Q: A histidine on a helix of this DUF559 domain-containing protein faces the heavy-chain loops of an antibody Fv. How are mutations around that site judged?

The target is: MGEVVLATHLRACKIGFEQEYKFHPERKWRADFLIKGSKILIEVEGGIWSGGRHTRGKGYLGDMEKYNSAAMMGFTVLRFSTEQVKSGMALKQIELLIKGK

The starting Fv is: VH: EVQLVQSGAEVKKPGESLKISCKGSGYTSTSVFIGWVRQMPGKGLEWMGIILIYGGLTRYSPSFQGQVTISADKSITTAYLQWSSLKASDTAMYYCARLYEGIYYDYWGQGTLVTVSS VL: DIVMTQTPLSSPVTLGQPASISCRSSQSVLGDGGRQYLSWLQQRPGQPPRLLIYDASNRFSGVPDRFSGSGAGTDFTLKISRVEAEDVGVYYCMQLNEFPATFGGGTKVEIK

Co-folded model of the target and the binder:
């Protein structure tokens, strides 16, 4: 739901993106969005966080490993809740980051 | 269902300010962009700019940047087009339109005729 | 800015006969996802614009099937297979691939 809204916002602003972007050559990690021509990854609440309901510890540790790996590969990861997407705040922050690059 | 209802016709003098409105109904404003289009008497269509109703993010055509202000009130799903000082050359019909999913303008308002004369 | 050039400027047509309108863009309107950001609008006398065709060839809901769009890249066509009295008006192409969005100059369709 939040992903659909953000995709609409990005298209409307003519910001190029890829969805379900695989950023790691070996791991099956995916980001909800990559901003084209950049190393900016976007995560929307409930996108990649809810795989299975395993132990909270393993899921939590897996998320830490994923984000650290993205950082080590030079990506900037922005994370937004569905509410932040719907309010337009996510789009505003993404545009500010793009302008700063 | 989906409707864009614009404020009524305006007759103004040069130098006066003006704010016209475009009120949407039949949809939510969280993913909605509203564009403004000018049509001068007997002429074609000109895109003026666009606004995200939620958050107020705007983009202007270079021809209109600094000439008008586009704004919104998300609580009533309304976009505005406003001039601080009207010119006779602002005499035109002004349309608002909804940008559907970032792809195309699907619904158009009925238009607001603005006449600026001495 | 992407310049949109329409021809003809005026298309007088005998009732029941076809009409064909050309639109050429100065740059490609092919954008993200392989989408042609090209729309056709109809403006009947005294009325606001109305969407006919999006993505170059997709008819919008409620638009009669006598309207069809074709083309890709920079060269596009709107066809009306059998012109009816209600089809009188001005037709515009519009691109949304880049800011600012731009329109063609319009083609007036009229019954002769």
């Amino acid at each position: 739901m939040g992903e659909v809204v953000l995709a609409t916002h990005l298209r409307a602003c003519k910001i190029g993106f890829e969805q379900e972007y695989k950023f790691h050559p070996e791991r099956k990690w995916r980001a909800d969005f990559l901003i084209k021509g950049s190393k900016i990854l976007i995560e929307v609440e409930g996108g990649i966080w809810s795989g299975g309901r395993h132990t909270r510890g393993k899921g939590y540790l897996g998320d830490m490993e994923k984000y650290n790996s993205a950082a080590m590969m030079g990506f900037t990861v922005l994370r937004f809740s569905t509410e932040q997407v719907k309010s337009g705040m996510a789009l505003k922050q993404i545009e500010l980051l793009i302008k700063g690059k | 269902e989906v409707q864009l209802v614009q404020s009524g016709a305006e007759v103004k003098k040069p130098g006066e300010s003006l704010k016209i409105s475009c009120k949407g109904s039949g949809y939510t404003s969280t993913s909605v962009f509203i564009g403004w289009v000018r049509q001068m008497p007997g002429k074609g269509l000109e895109w003026m700019g666009i606004i995200l109703i939620y958050g107020g993010l705007t983009r202007y055509s270079p021809s209109f940047q600094g000439q008008v202000t586009i704004s919104a009130d998300k609580s009533i799903t309304t976009a505005y087009l406003q001039w601080s000082s009207l010119k006779a050359s602002d005499t035109a019909m002004y349309y608002c339109a909804r940008l559907y999913e970032g792809i195309y303008y699907d619904y158009w308002g009925q238009g607001t005729l603005v006449t600026v004369s001495s | 800015d992407i310049v949109m050039t329409q021809t003809p400027l005026s298309s007088p047509v005998t009732l029941g006969q076809p009409a064909s309108i050309s639109c050429r863009s100065s740059q490609s309107v092919l954008g993200d996802g392989g989408r042609q950001y090209l729309s056709w609008l109809q403006q009947r006398p005294g009325q606001p614009p109305r969407l006919l065709i999006y993505d170059a060839s997709n008819r919008f809901s409620g638009v009669p099937d006598r309207f069809s769009g074709s083309g890709a890249g920079t060269d596009f066509t709107l066809k009306i297979s059998r012109v009816e009295a209600e089809d009188v008006g001005v037709y515009y192409c519009m691109q949304l691939n880049e800011f600012p969005a731009t329109f063609g100059g319009g083609t007036k369709v009229e019954i002769k």

A: Computation, not measurement, supplies both the structures and each verdict on whether binding strengthens, weakens or holds. Antibody residues are marked HC (heavy chain) or LC (light chain), and unmarked ones are the target's. Numbering is sequential along each chain.

Q: LC Gly33, in CDR-L1, has no stable contact with the target. What does G33D do?

A: It is predicted to be helpful and becomes the current lead. The aspartate only grazes Arg11, so the benefit may come from loose attraction between opposite charges.

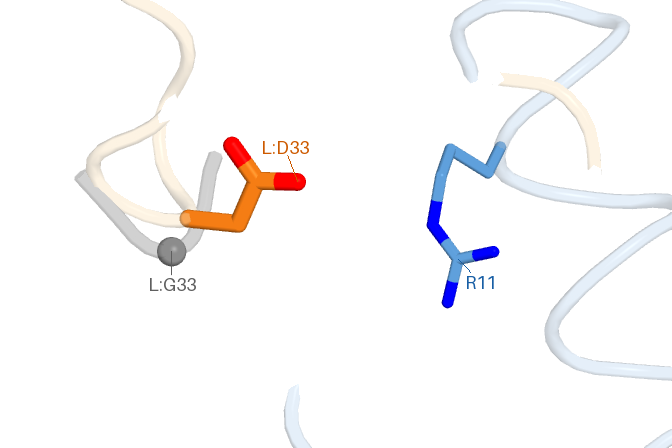
LC G33D is shown near Arg11, with the old side chain gray, the new one orange and target residues blue. These views use one predicted model apiece and draw its polar contacts as dashes; the text counts only contacts that most of the models share.

Q: HC Glu101, in CDR-H3, has a backbone hydrogen bond with Arg11. What about E101V?

A: This design underperforms the current lead in silico. The bond survives, and LC Asp32 gains a backbone hydrogen bond with Lys36. Losing a negative charge near Arg11 is the likely cost.

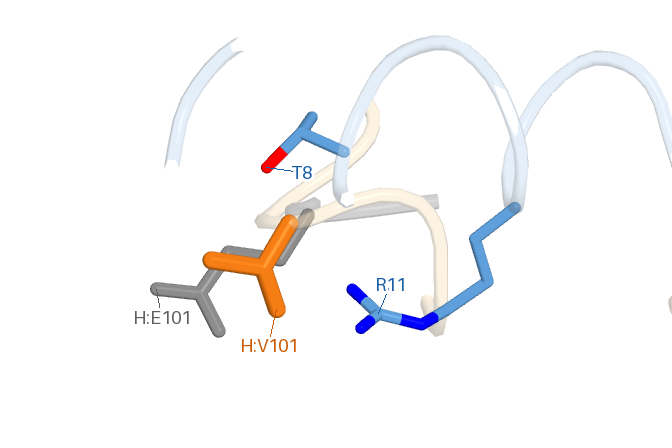
HC E101V is shown with target Thr8 and Arg11.

Q: HC Tyr54, in CDR-H2, brushes Lys86 and Ser87. How does Y54N fare?

A: It outperforms the current lead in silico and is kept. Asparagine hydrogen-bonds to the Lys86 backbone and rests against Ser87. HC Ser31 also gains a hydrogen bond to His9, and HC Gly55 pairs backbone to backbone with Ser87. The shorter side chain probably lets the loop settle closer.

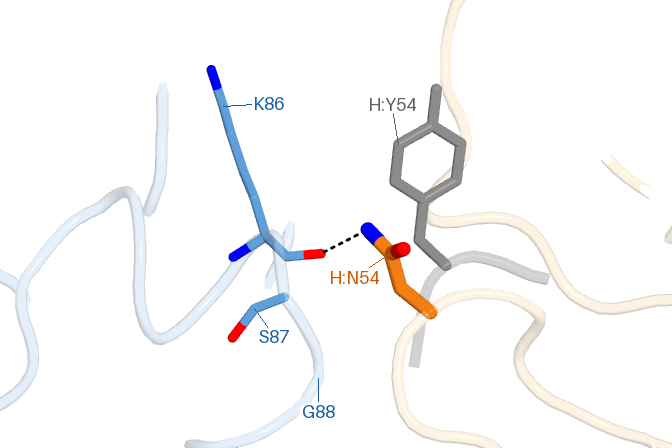
HC Y54N is shown with target Lys86, Ser87 and Gly88.

Q: HC Leu99, in CDR-H3, sits against Ala12. What happens with L99I?

A: It is predicted to be very harmful. No reliable bound arrangement emerges, so contacts cannot explain why. Branching nearer the backbone may spoil a close fit.

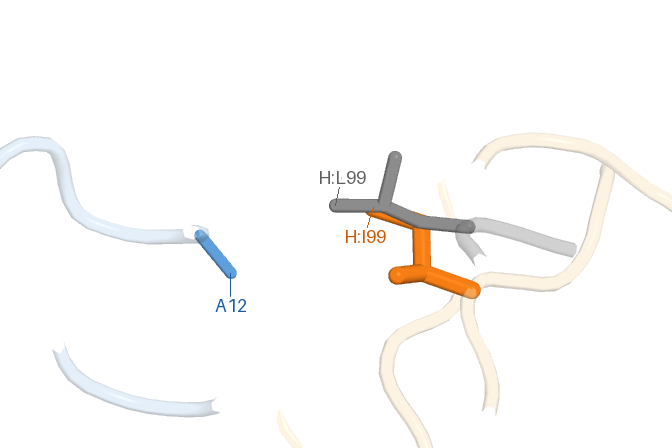
HC L99I is shown with target Ala12.

Q: LC Phe99, in CDR-L3, lies against Cys13 and Lys14. And F99L?

A: The mutation is predicted to be helpful and joins the current lead. Leucine touches the same two residues, while HC Arg59 now sits near the similarly charged Lys99. Neither explains the gain, though a smaller hydrophobic group may fit more easily.

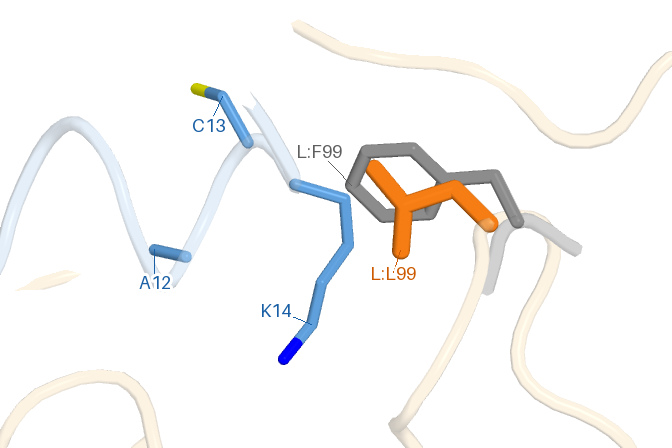
LC F99L is shown with target Ala12, Cys13 and Lys14.

Q: HC Gly102, in CDR-H3, skims Thr8, Arg11, Ala12 and Lys14. What comes of G102N?

A: The design underperforms badly in silico, and its placement on the target is uncertain. There may be no room for a side chain, or the loop may need glycine's backbone freedom.

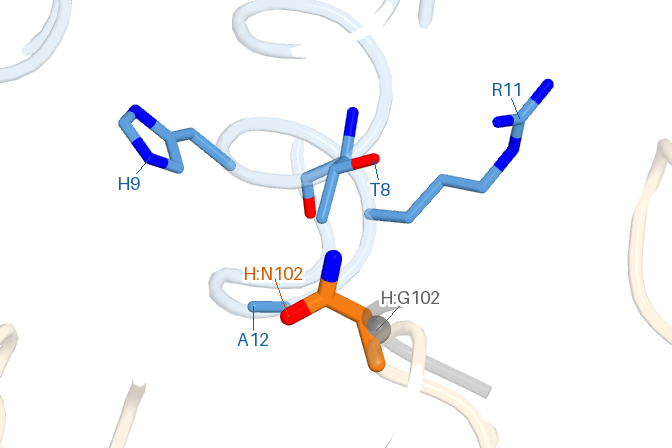
HC G102N is shown with target Thr8, His9, Arg11 and Ala12.

Q: HC Gly55, in CDR-H2, has backbone hydrogen bonds with Ser87 and Lys92. What does G55E do?

A: It is predicted to be harmful. Glutamate meets Gly88 and forms a salt bridge with Lys92, but both backbone bonds disappear. The new charge pair apparently cannot replace them.

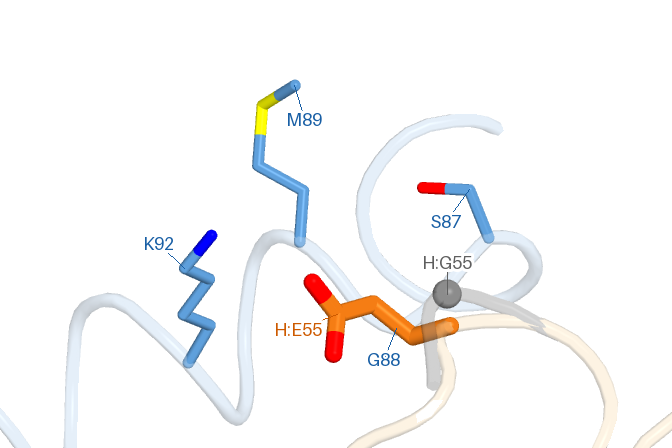
HC G55E is shown with target Ser87, Gly88, Met89 and Lys92.

Q: HC Arg59, in CDR-H2, forms a salt bridge with Glu95 and lies near Lys99. How about R59I?

A: In silico, it underperforms the current lead. Isoleucine contacts Cys13, and LC Arg35 no longer sits close to Arg11. Losing the salt bridge probably outweighs any relief from repulsion.

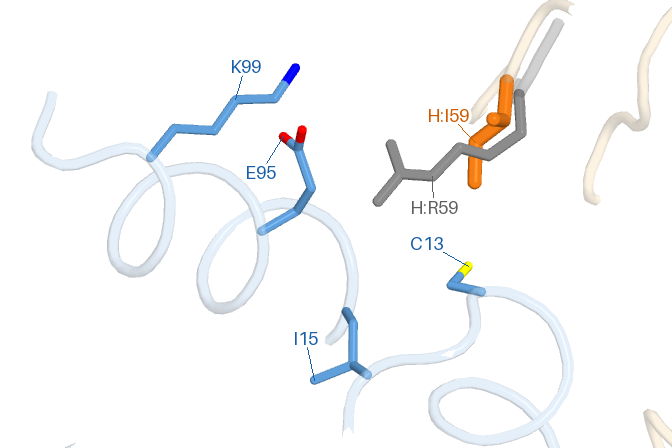
HC R59I is shown with target Cys13, Ile15, Glu95 and Lys99.

Q: HC Ser31, in CDR-H1, hydrogen-bonds to His9. What follows from S31Y?

A: That mutation is predicted to be harmful. Tyrosine reaches Val5 and Lys86 but gives up the histidine bond, suggesting that a small, well-placed hydroxyl is worth more here than added surface.

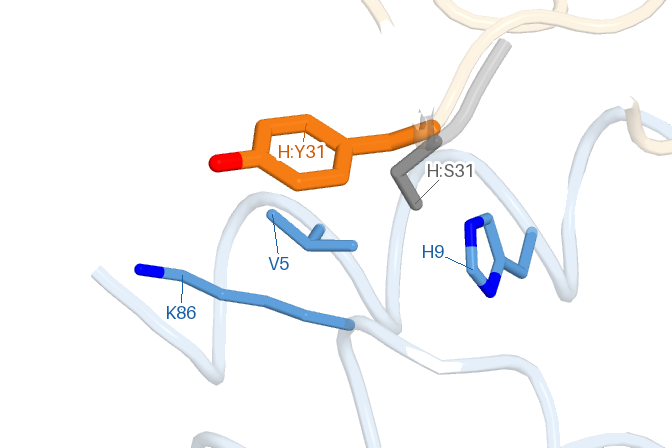
HC S31Y is shown with target Val5, His9 and Lys86.

Q: HC Phe33, in the same loop, covers His9, Ala12 and Cys13. What about F33Y?

A: It underperforms by a wide margin in silico. Tyrosine hydrogen-bonds to His9 but leaves Cys13, while HC Ser31 loses its His9 bond and HC Leu57 loses Glu95. New packing by HC Ile50, HC Arg59 and HC Ile103 does not compensate. The added hydroxyl seems to shift the whole interface.

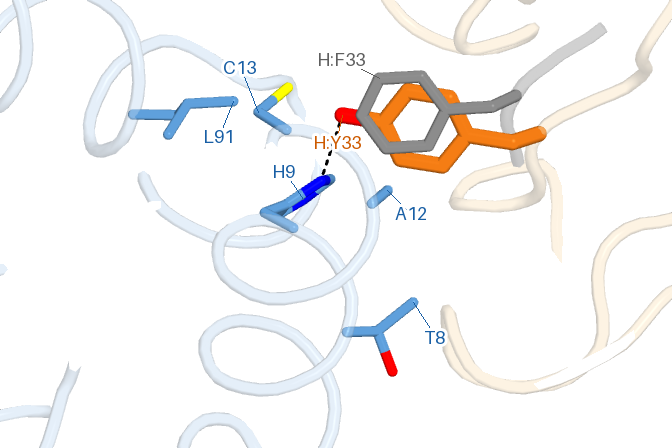
HC F33Y is shown with target Thr8, His9, Ala12, Cys13 and Leu91.

Q: LC Tyr37, in CDR-L1, leans on Arg11. How does Y37A compare?

A: It is predicted to be harmful. Alanine makes no lasting target contact, presumably because it is too short to reach the arginine.

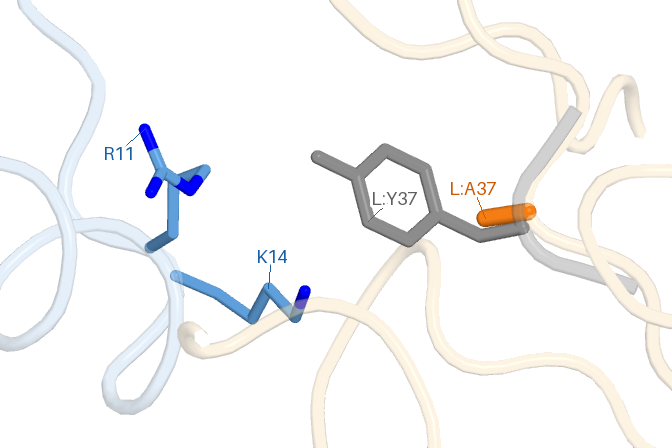
LC Y37A is shown with target Arg11 and Lys14.

Q: LC Asn97, in CDR-L3, lightly touches Lys14. And N97Q?

A: It is predicted to be harmless but brings no gain, so the current lead stays. Glutamine touches Lys14 just as lightly, suggesting that neither amide contributes much.

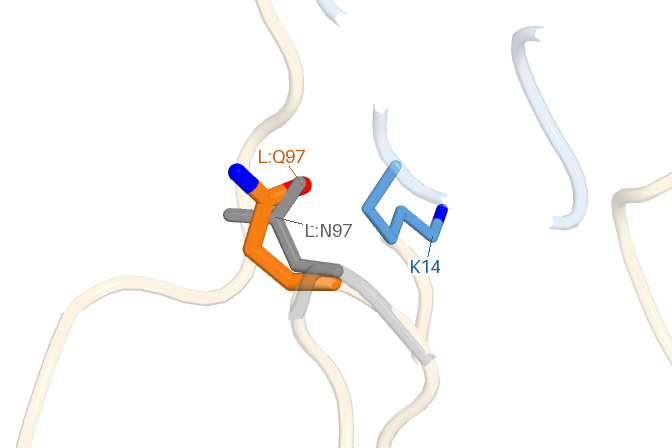
LC N97Q is shown with target Lys14.

Q: Back at HC Gly55, with its backbone bonds to Ser87 and Lys92, what does G55Y do?

A: This design underperforms severely in silico. The ring spreads over Ser87, Gly88, Met89 and Lys92, but the backbone bonds vanish and HC Asn54 stops resting on Ser87. As with glutamate, a side chain probably blocks the loop's close approach.

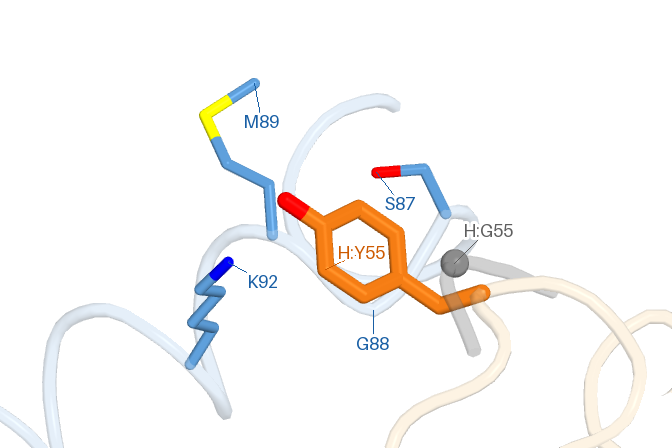
HC G55Y is shown with target Ser87, Gly88, Met89 and Lys92.

Q: HC Asn54 bonds to the Lys86 backbone and contacts Ser87. What if N54Y restores the tyrosine?

A: The reversal is predicted to be harmful. Tyrosine hydrogen-bonds to Glu83 and lies along Lys86 and Ser87, but the Lys86 backbone bond goes. HC Phe33 also loses Cys13, HC Gly55 its Lys92 bond, and HC Leu57 its Glu95 contact. Bulk here again appears to unseat the neighbours.

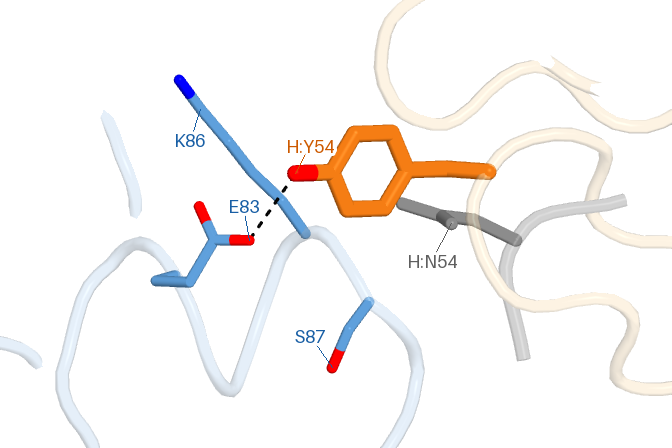
HC N54Y is shown with target Glu83, Lys86 and Ser87.

Q: LC Tyr37 still rests against Arg11. What happens with Y37D?

A: It underperforms the current lead in silico. Despite its opposite charge, aspartate finds no stable target contact. Like alanine, it probably lacks the ring's reach and surface.

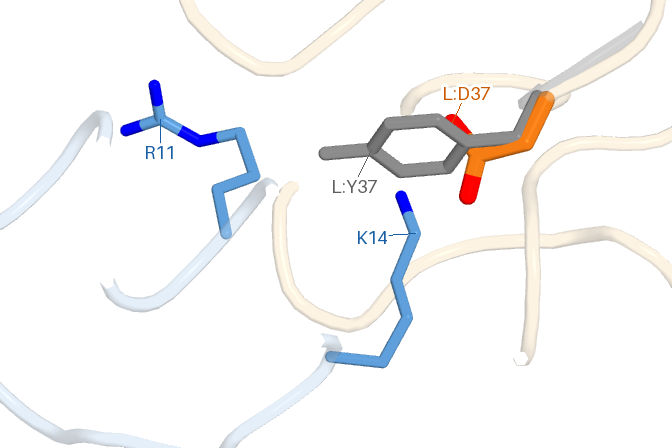
LC Y37D is shown with target Arg11 and Lys14.

Q: And LC Y37F, at that same Arg11 contact?

A: It ties roughly with the current lead in silico and is not adopted. Phenylalanine keeps the Arg11 contact, which suggests that the ring matters and the hydroxyl is dispensable.

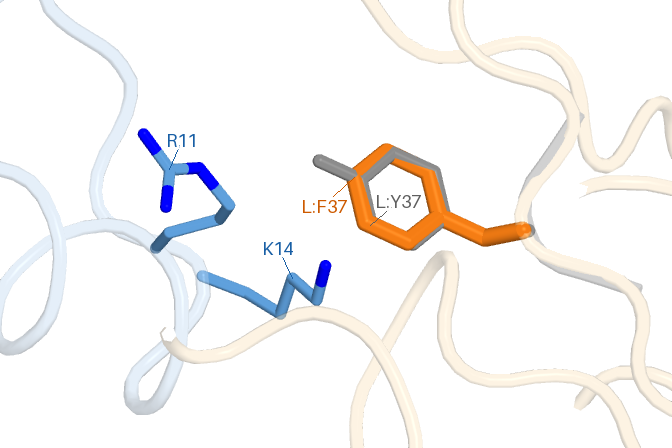
LC Y37F is shown with target Arg11 and Lys14.

Q: Which design is best overall?

A: The one carrying LC G33D + HC Y54N + LC F99L. It far outperforms the start in silico, with moderate confidence in its predicted interface.

Its sequence is: VH: EVQLVQSGAEVKKPGESLKISCKGSGYTSTSVFIGWVRQMPGKGLEWMGIILINGGLTRYSPSFQGQVTISADKSITTAYLQWSSLKASDTAMYYCARLYEGIYYDYWGQGTLVTVSS VL: DIVMTQTPLSSPVTLGQPASISCRSSQSVLGDDGRQYLSWLQQRPGQPPRLLIYDASNRFSGVPDRFSGSGAGTDFTLKISRVEAEDVGVYYCMQLNELPATFGGGTKVEIK

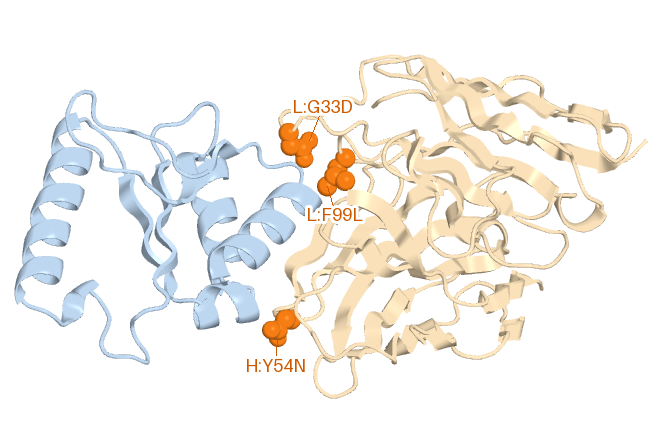
The whole final complex is shown with the target pale blue, the antibody pale orange and the side chains that differ from the start as orange spheres.

Q: What does this target want from a binder?

A: The predictions favor closely fitted hydrophobic side chains from His9 to Lys14: HC Phe33 over His9, Ala12 and Cys13, HC Leu52 on His9, HC Leu99 on Ala12, and LC Leu99 on Cys13 and Lys14. They favor small residues for hydrogen bonding, with HC Ser31 at His9, HC Asn54 at the Lys86 backbone, and HC Gly55 at Ser87 and Lys92. Glu95 is best matched by HC Arg59, and Arg11 by an aromatic ring at LC 37 with acidic residues nearby at LC 33 and HC 101.

They disfavor replacing the glycines at HC 55 and HC 102, putting tyrosine at HC 31, HC 33 or HC 54, and moving the branch point at HC 99. In these models, extra contact surface does not repay the loss of a well-placed hydrogen bond.